# Shaping a minibinder for the molybdopterin synthase sulfur carrier subunit

The target is the molybdopterin synthase sulfur carrier subunit.

Target sequence: MIKILFFAQVRELIETDSLSLPADYATVEEVRQALCQRGARWELALEAGKLLAAVNQSLVELTHPLQDGDEVAFFPPVTGG

Starting binder sequence: SNGDSEAGIESARQLAEEFIGDAKDDFKKGKVDKAEEYAKFFIKLAQQYGVKNKKTLKNIAEDVLDEDDEDERKLLTIVKKLIDAN

A model of the two together, with the target as the first chain:
């Protein structure tokens, strides 16, 4: 199983703070694409150019591989840095 | 990373609004374990944006949480303990 967390505007748009998925996804991008199929709110909230991701509390690119037991977070971009 | 750059601090402030803001909401609903998990995300991500000074992280959390609110004061105490542990 992998655990997915959603924060801030992402969480608000989809009205969901967390869910669990089977460990059947090779990358964070595969999870994002699967969740986008749930509906228009999900597609809007998880738009690839307007989204940051972390795996096990580390910032990653959407191409980052996933393993069983991973915790994935999706959240809005920050403008600093 | 030299830690407390102005740009890194701004990124960490935005992270605090996202993660500690959600933690505050869940804490007030009795979801303490979720609030602690969200606080850990804030700490680890802020450090990756170069904010590693624990006092700076605590000050950022104090800006999001109202110490005059009993629930937010309790959450702030938890966040400060997590900062010290990480």
């Amino acid at each position: 199983m992998i655990k997915i967390l959603f924060f801030a505007q992402v969480r608000e748009l989809i009205e969901t703070d967390s869910l669990s998925l089977p460990a059947d996804y090779a990358t964070v991008e595969e999870v994002r694409q699967a969740l986008c199929q749930r509906g228009a709110r999900w597609e809007l909230a998880l738009e690839a150019g307007k989204l940051l991701a972390a795996v096990n509390q580390s910032l990653v690119e959407l191409t980052h591989p996933l393993q069983d037991g991973d915790e994935v977070a999706f959240f809005p971009p920050v403008t600093g840095g | 990373s030299n830690g407390d750059s102005e740009a890194g601090i701004e990124s960490a402030r935005q992270l605090a609004e996202e993660f500690i803001g959600d933690a505050k909401d869940d804490f007030k609903k009795g979801k303490v374990d979720k609030a602690e998990e969200y606080a850990k995300f804030f700490i680890k991500l802020a450090q990756q944006y170069g904010v590693k000074n624990k006092k700076t992280l605590k000050n950022i959390a104090e800006d999001v949480l109202d110490e005059d609110d009993e629930d937010e004061r309790k959450l702030l105490t938890i966040v400060k303990k997590l900062i010290d542990a990480n």

All structures and binding changes here are computed predictions, not measurements.

## 1. A7R + S11R

Both mutations lie in the binder's first helix, where S11 rests against target V78 and A7 has no consistent partner. If the binder takes on this pair, its predicted engagement with the target is severely impaired.

The variant cannot be placed reliably on the target. A long, charged arginine may fit poorly beside V78, though neither mutation is tested alone. The starting binder remains the best design so far.

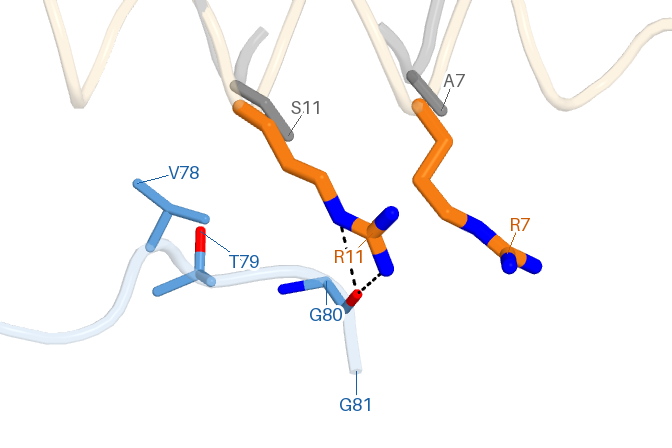
A7R + S11R near target V78, T79, G80 and G81, with old side chains gray, new ones orange and target residues blue. The close-ups each come from a single predicted structure, whose polar contacts are dashed; the text goes by what most predictions agree on, which may be fewer bonds.

## 2. S11R + D22N

Binder S11 touches target V78. Further along helix 1, D22 forms a salt bridge with target R11 and a hydrogen bond to the backbone of target A8. Carrying S11R + D22N, the binder is predicted to bind far less readily.

Again no dependable complex emerges. Asparagine lacks the charge for a salt bridge, but S11R, shared with variant 1, could account for both losses.

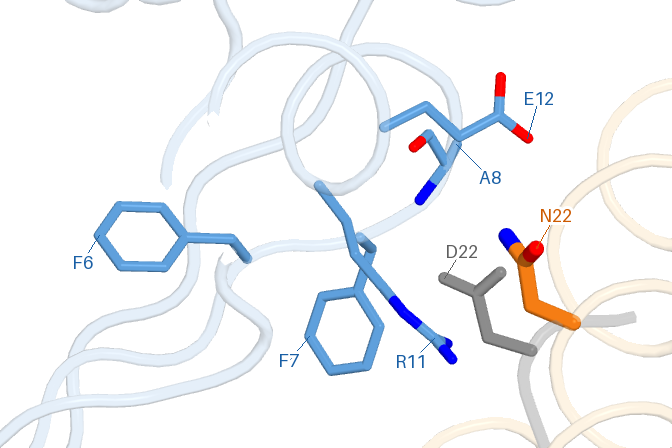
D22N beside target F7, A8 and R11.

## 3. E18M + D22I

In helix 1, binder E18 lies against target A8 and P76, while binder D22 holds target A8 and R11. With E18M + D22I in place, the binder is expected to bind worse.

M18 adds contacts with target F7 and F75. I22 touches target F7 and R11 but makes neither the salt bridge nor the hydrogen bond. Those polar links may be worth more than the added nonpolar contact.

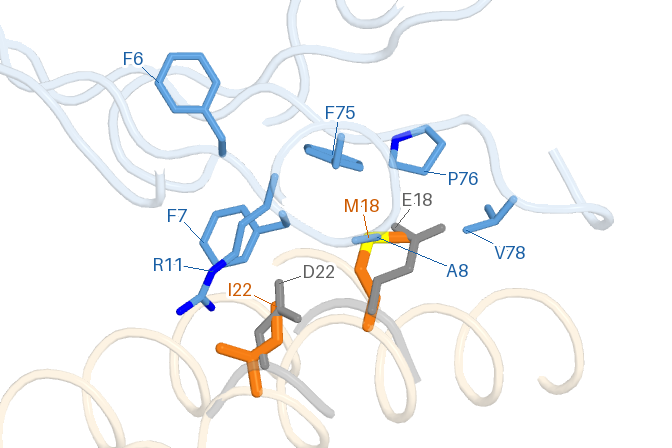
E18M + D22I among target F7, A8, R11, F75 and P76.

## 4. Q14H + L15V

Binder Q14, in helix 1, touches target V78 and hydrogen-bonds to the backbone of target T79. Its neighbor L15 meets target F75 and V78. Put simply, Q14H + L15V makes the binder stick much less tightly in the prediction.

The modelled complex is too uncertain to read. Histidine may miss the backbone bond, and the shorter valine may not reach its partners.

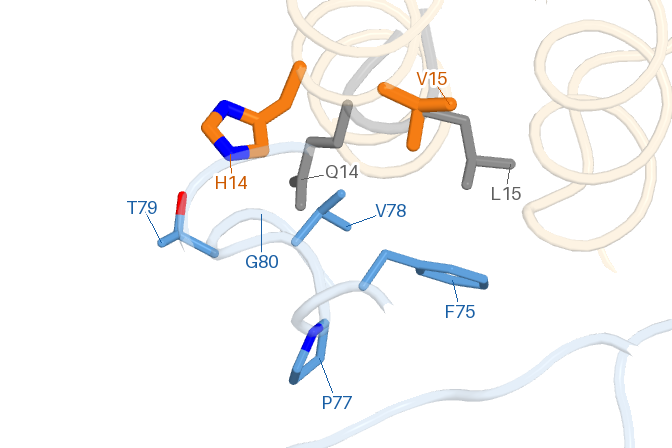
Q14H + L15V near target F75, V78 and T79.

## 5. F41K

Binder F41 projects from helix 2 into a patch formed by target L5, F7, Q57, E71 and A73. If the binder takes on F41K, its engagement is expected to be greatly impaired.

No trustworthy arrangement is found, but this lone mutation shows that the position matters. Although target E71 offers an opposite charge, burying lysine among nonpolar side chains is probably too costly.

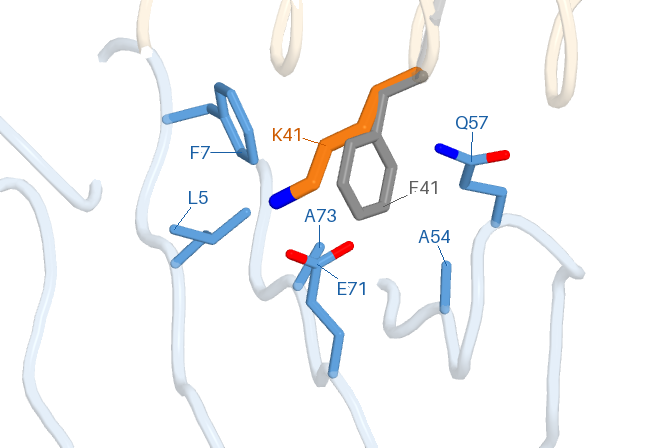
F41K laid onto the earlier design's pose, near target L5, F7, Q57, E71 and A73.

## 6. E37R

Binder E37, in helix 2, forms a salt bridge with target K3 but sits near the similarly charged target E71. Given E37R, the binder is predicted to bind about as before.

R37 pairs with E71 and now faces a like charge in K3. Each version has an attraction and a repulsion, so the exchange apparently cancels. The mutation is not kept.

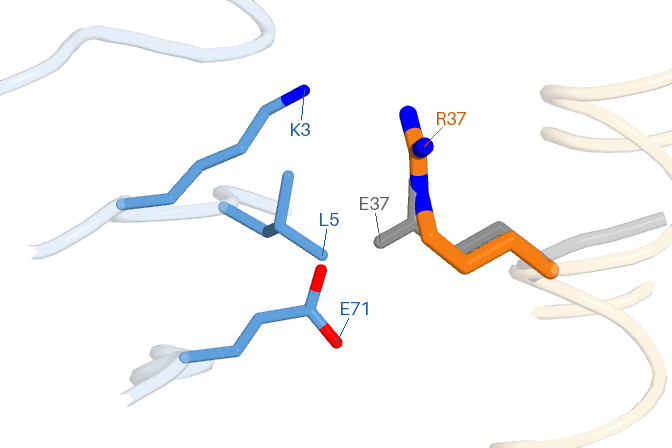
E37R beside target K3, L5 and E71.

## 7. S11A + F41Y

Binder S11 touches target V78, and binder F41 covers the patch around target L5, F7 and E71. With S11A + F41Y in place, the binder is predicted to bind better, and this becomes the best design so far.

A11 still meets V78. Y41 keeps the ring's contacts and adds a hydrogen bond to E71, while binder E37 loses its bridge to target K3. Tyrosine plausibly suits a nonpolar patch with an acidic rim, but alanine also favors helices, so either mutation may contribute.

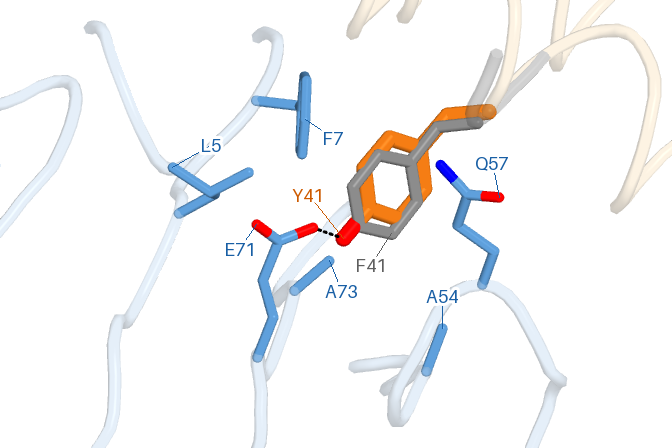
F41Y among target L5, F7, Q57, E71 and A73.

## 8. E18I

Binder E18 holds a negative charge against the nonpolar target residues A8 and P76. Put simply, E18I is predicted to make the binder stick far more tightly. It joins S11A + F41Y in the best design so far.

I18 keeps those partners and reaches target F75, although binder A11 and L15 lose touch with target V78 and F75, respectively. Isoleucine probably covers this surface without the cost of stripping water from a carboxylate.

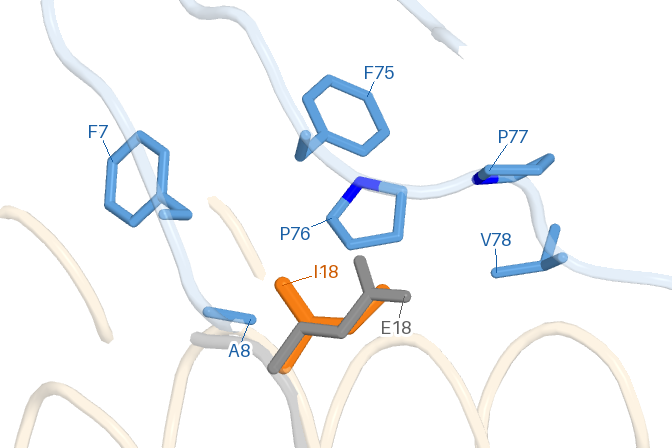
E18I near target A8, F75 and P76.

## 9. D26E + Y41I

Binder D26, in helix 1, bridges to target R11 near the like-charged target D17. Binder Y41 covers its patch and bonds to target E71. If the binder takes on D26E + Y41I, its predicted engagement is roughly preserved, and the pair is not kept.

E26 behaves like D26. I41 retains only target F7 and Q57, but binder I18 gains target F7 and binder E37 regains its bridge to target K3. These gains may offset the lost ring.

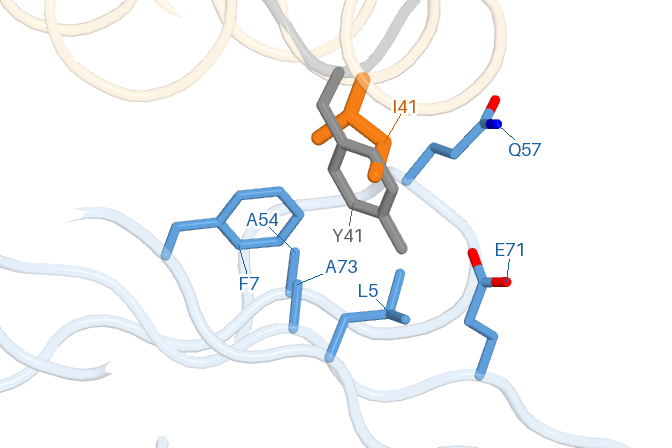
Y41I near target L5, F7, Q57 and E71.

## 10. D26E + E37L

Binder D26 pairs with target R11, while binder E37 has only an unfavorable neighbor, target E71. Carrying D26E + E37L, the binder is predicted to bind more readily. Both mutations enter the best design so far.

E26 keeps the salt bridge, L37 just grazes target L5, Q57 and E71, and binder Y41 loses contact with target F7. Relief of charge repulsion is a plausible cause, though the longer side chain at 26 may also help.

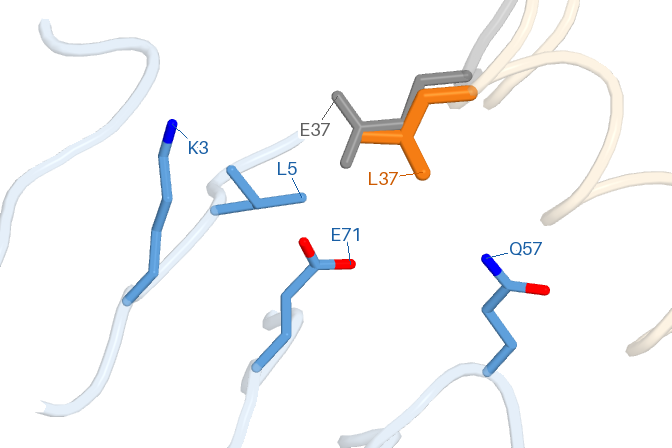
E37L beside target K3, L5, Q57 and E71.

## 11. K29G + Y41I

Binder K29, in helix 1, sits near the likewise positive target R11. Binder Y41 contacts target L5, Q57, E71 and A73. With K29G + Y41I in place, the binder is expected to bind worse.

G29 has no lasting contact, and I41 touches only Q57. Unlike in variant 9, no compensating contacts appear, and binder L37 cannot form a salt bridge. Glycine may also loosen the helix, so the cause remains ambiguous.

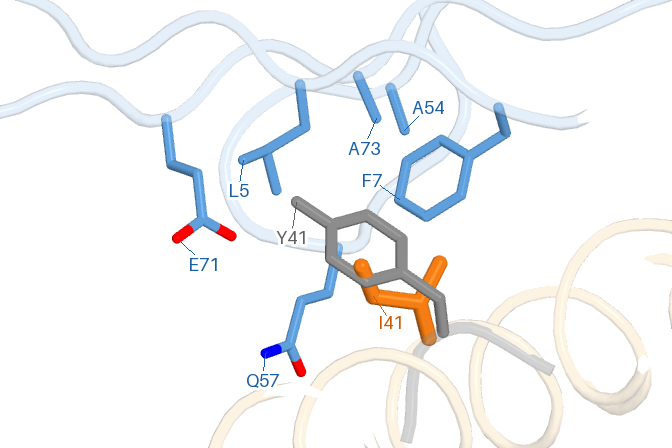
Y41I among target L5, Q57, E71 and A73.

## 12. E17R + K40N

Binder E17, in helix 1, has no regular partner, and binder K40, in helix 2, only brushes target Q57. Put simply, E17R + K40N leaves the binder sticking about as before in the prediction.

R17 stays free and N40 still skims Q57, suggesting that both positions are peripheral. Binder A7 gains contact with target G80, to no evident benefit. Neither mutation is kept.

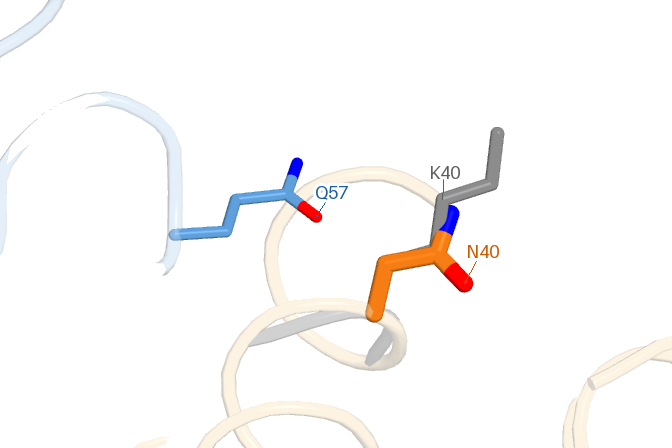
K40N beside target Q57.

## 13. I18M + F19W

Binder I18 meets target A8, F75 and P76, and its helix 1 neighbor F19 lies against target F7 and F75. If the binder takes on I18M + F19W, its computed engagement is severely impaired.

Both new residues keep the same partners, so the contacts do not explain the loss. Tryptophan's bulk or methionine's flexibility might spoil a close fit.

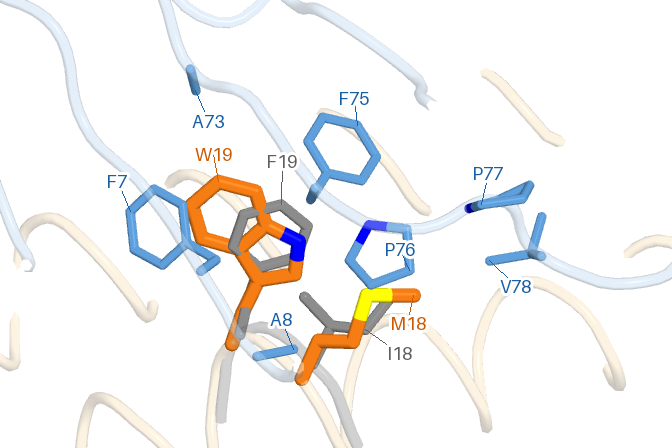
I18M + F19W among target F7, A8, F75 and P76.

## 14. Q14W + Q48T

Binder Q14 hydrogen-bonds to the backbone and side chain of target T79. Binder Q48, in helix 2, bonds to the backbone of target Q57 and L59. Given Q14W + Q48T, the binder is predicted to bind far less readily.

W14 lies along target P76, P77 and V78, bonding to the P77 backbone instead. T48 scarcely reaches L59. Glutamine's reach and amide group probably suit these loops, though the two effects cannot be separated.

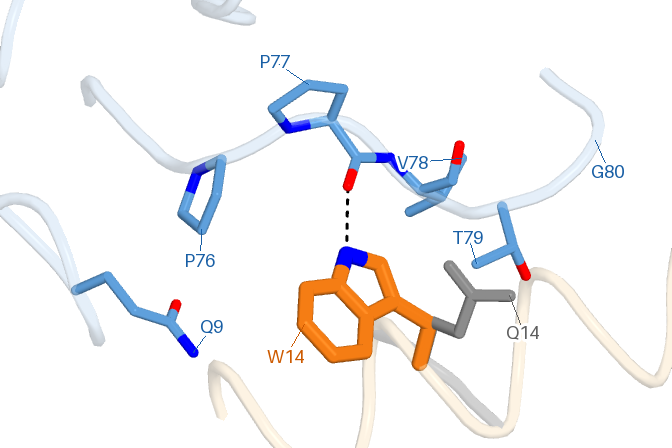
Q14W near target P76, P77, V78 and T79.

## 15. F19Y + Y49W

Binder F19 contacts target F7 and F75, while binder Y49, in helix 2, rests on target L59 and V78. With F19Y + Y49W in place, the binder is expected to bind much worse.

These contacts persist and W49 adds target L52, so lost partners are not the explanation. A buried hydroxyl at 19 or crowding at 49 is possible. Even swaps among aromatic residues can be costly.

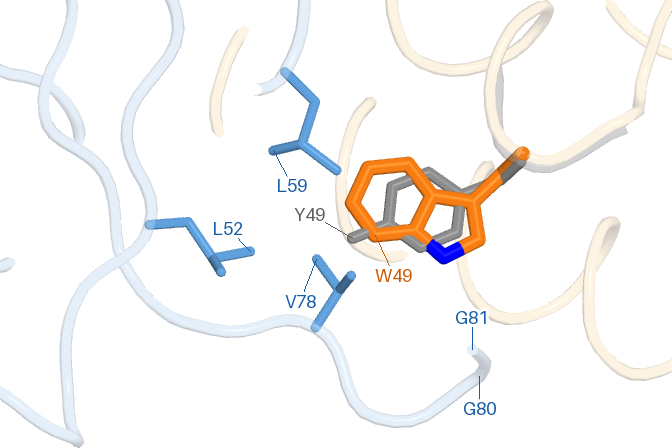
Y49W near target L52, L59 and V78.

## 16. A7Q + Y41N

Binder A7 lightly touches target G80, and binder Y41 spans target L5, Q57, E71 and A73. Put simply, A7Q + Y41N is predicted to make the binder stick far less tightly.

The binder finds no convincing placement. Small, polar asparagine probably cannot cover the patch as a ring does, although A7Q may share the blame.

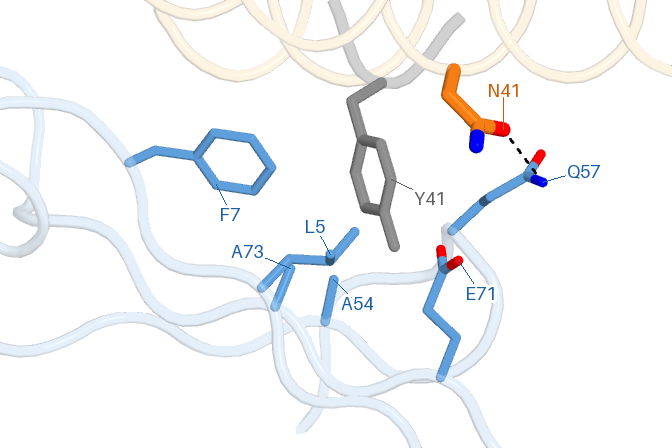
Y41N among target L5, Q57, E71 and A73.

## 17. E67L

Binder E67 sits in a loop and makes no consistent contact with the target. Carrying E67L, the binder is predicted to bind much as before.

L67 finds no partner either, and is not kept. A nonpolar side chain presumably helps only where it has target surface to cover.

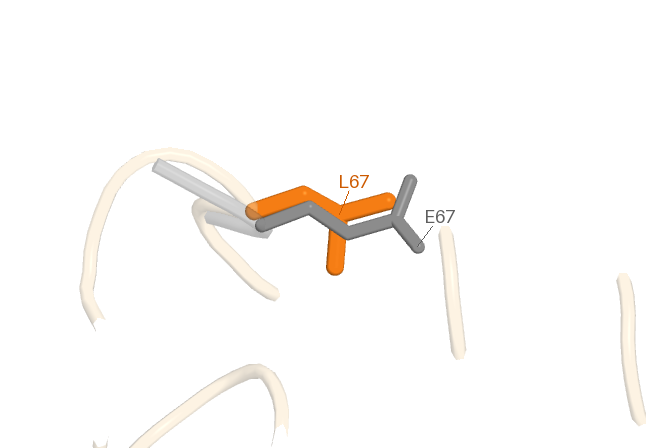
E67L, with no target residue close enough to be drawn.

## 18. Y41Q + K44R

Binder Y41 covers its patch and bonds to target E71, while binder K44, a helical turn away, leans on target Q57. If the binder takes on Y41Q + K44R, its predicted engagement is greatly impaired.

The complex is too uncertain to assign contacts. The loss echoes those with lysine and asparagine at 41, suggesting a need for nonpolar bulk there, although K44R is not tested alone.

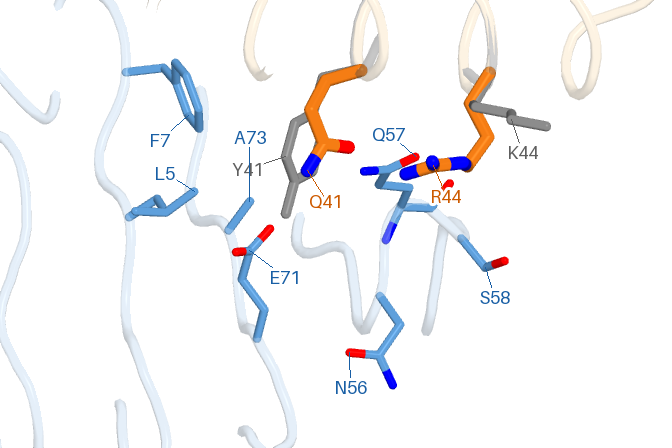
Y41Q + K44R laid onto the earlier design's pose, near target L5, Q57, E71 and A73.

## The best design and what the target wants

Variant 10 is the best overall. It carries S11A + E18I + D26E + E37L + F41Y and is predicted to bind far better than the start, with a confidently modelled interface.

Final sequence: SNGDSEAGIEAARQLAEIFIGDAKDEFKKGKVDKAELYAKYFIKLAQQYGVKNKKTLKNIAEDVLDEDDEDERKLLTIVKKLIDAN

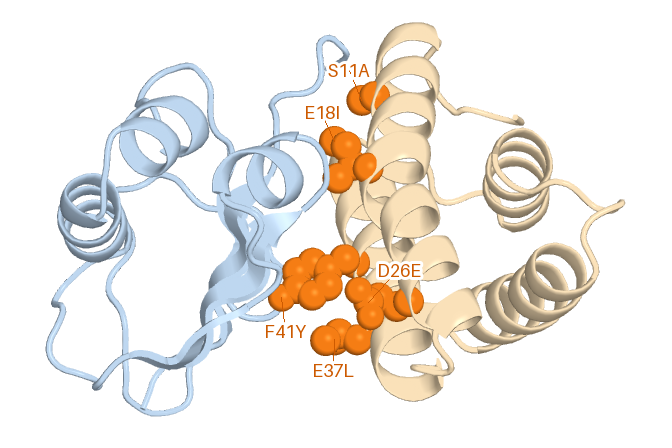
The final complex, with the target pale blue, the binder pale orange and side chains that differ from the start as orange spheres.

The predictions favor a nonpolar center, where binder L15, I18, F19, Y38, L45 and Y49 cover target F7, A8, L59, F75, P76 and V78. The clearest gain comes from isoleucine in place of glutamate at 18. Binder position 41 favors a ring, with tyrosine also bonding to target E71, while isoleucine is tolerated there in only one of its two settings.

Around this center, the predictions favor keeping the polar links: binder Q14 and Q48 bond to the target's loop backbones, and acidic residues at binder positions 22 and 26 pair with target R11. Position 37 appears to suit an uncharged residue between target K3 and E71. These preferences rest mostly on paired mutations and are less certain.

The predictions argue against lysine at binder position 41 and, more tentatively, against asparagine or glutamine there, arginine at 11, and larger aromatic side chains at 19 and 49. The mutations tried at peripheral positions 17, 40 and 67 make little predicted difference.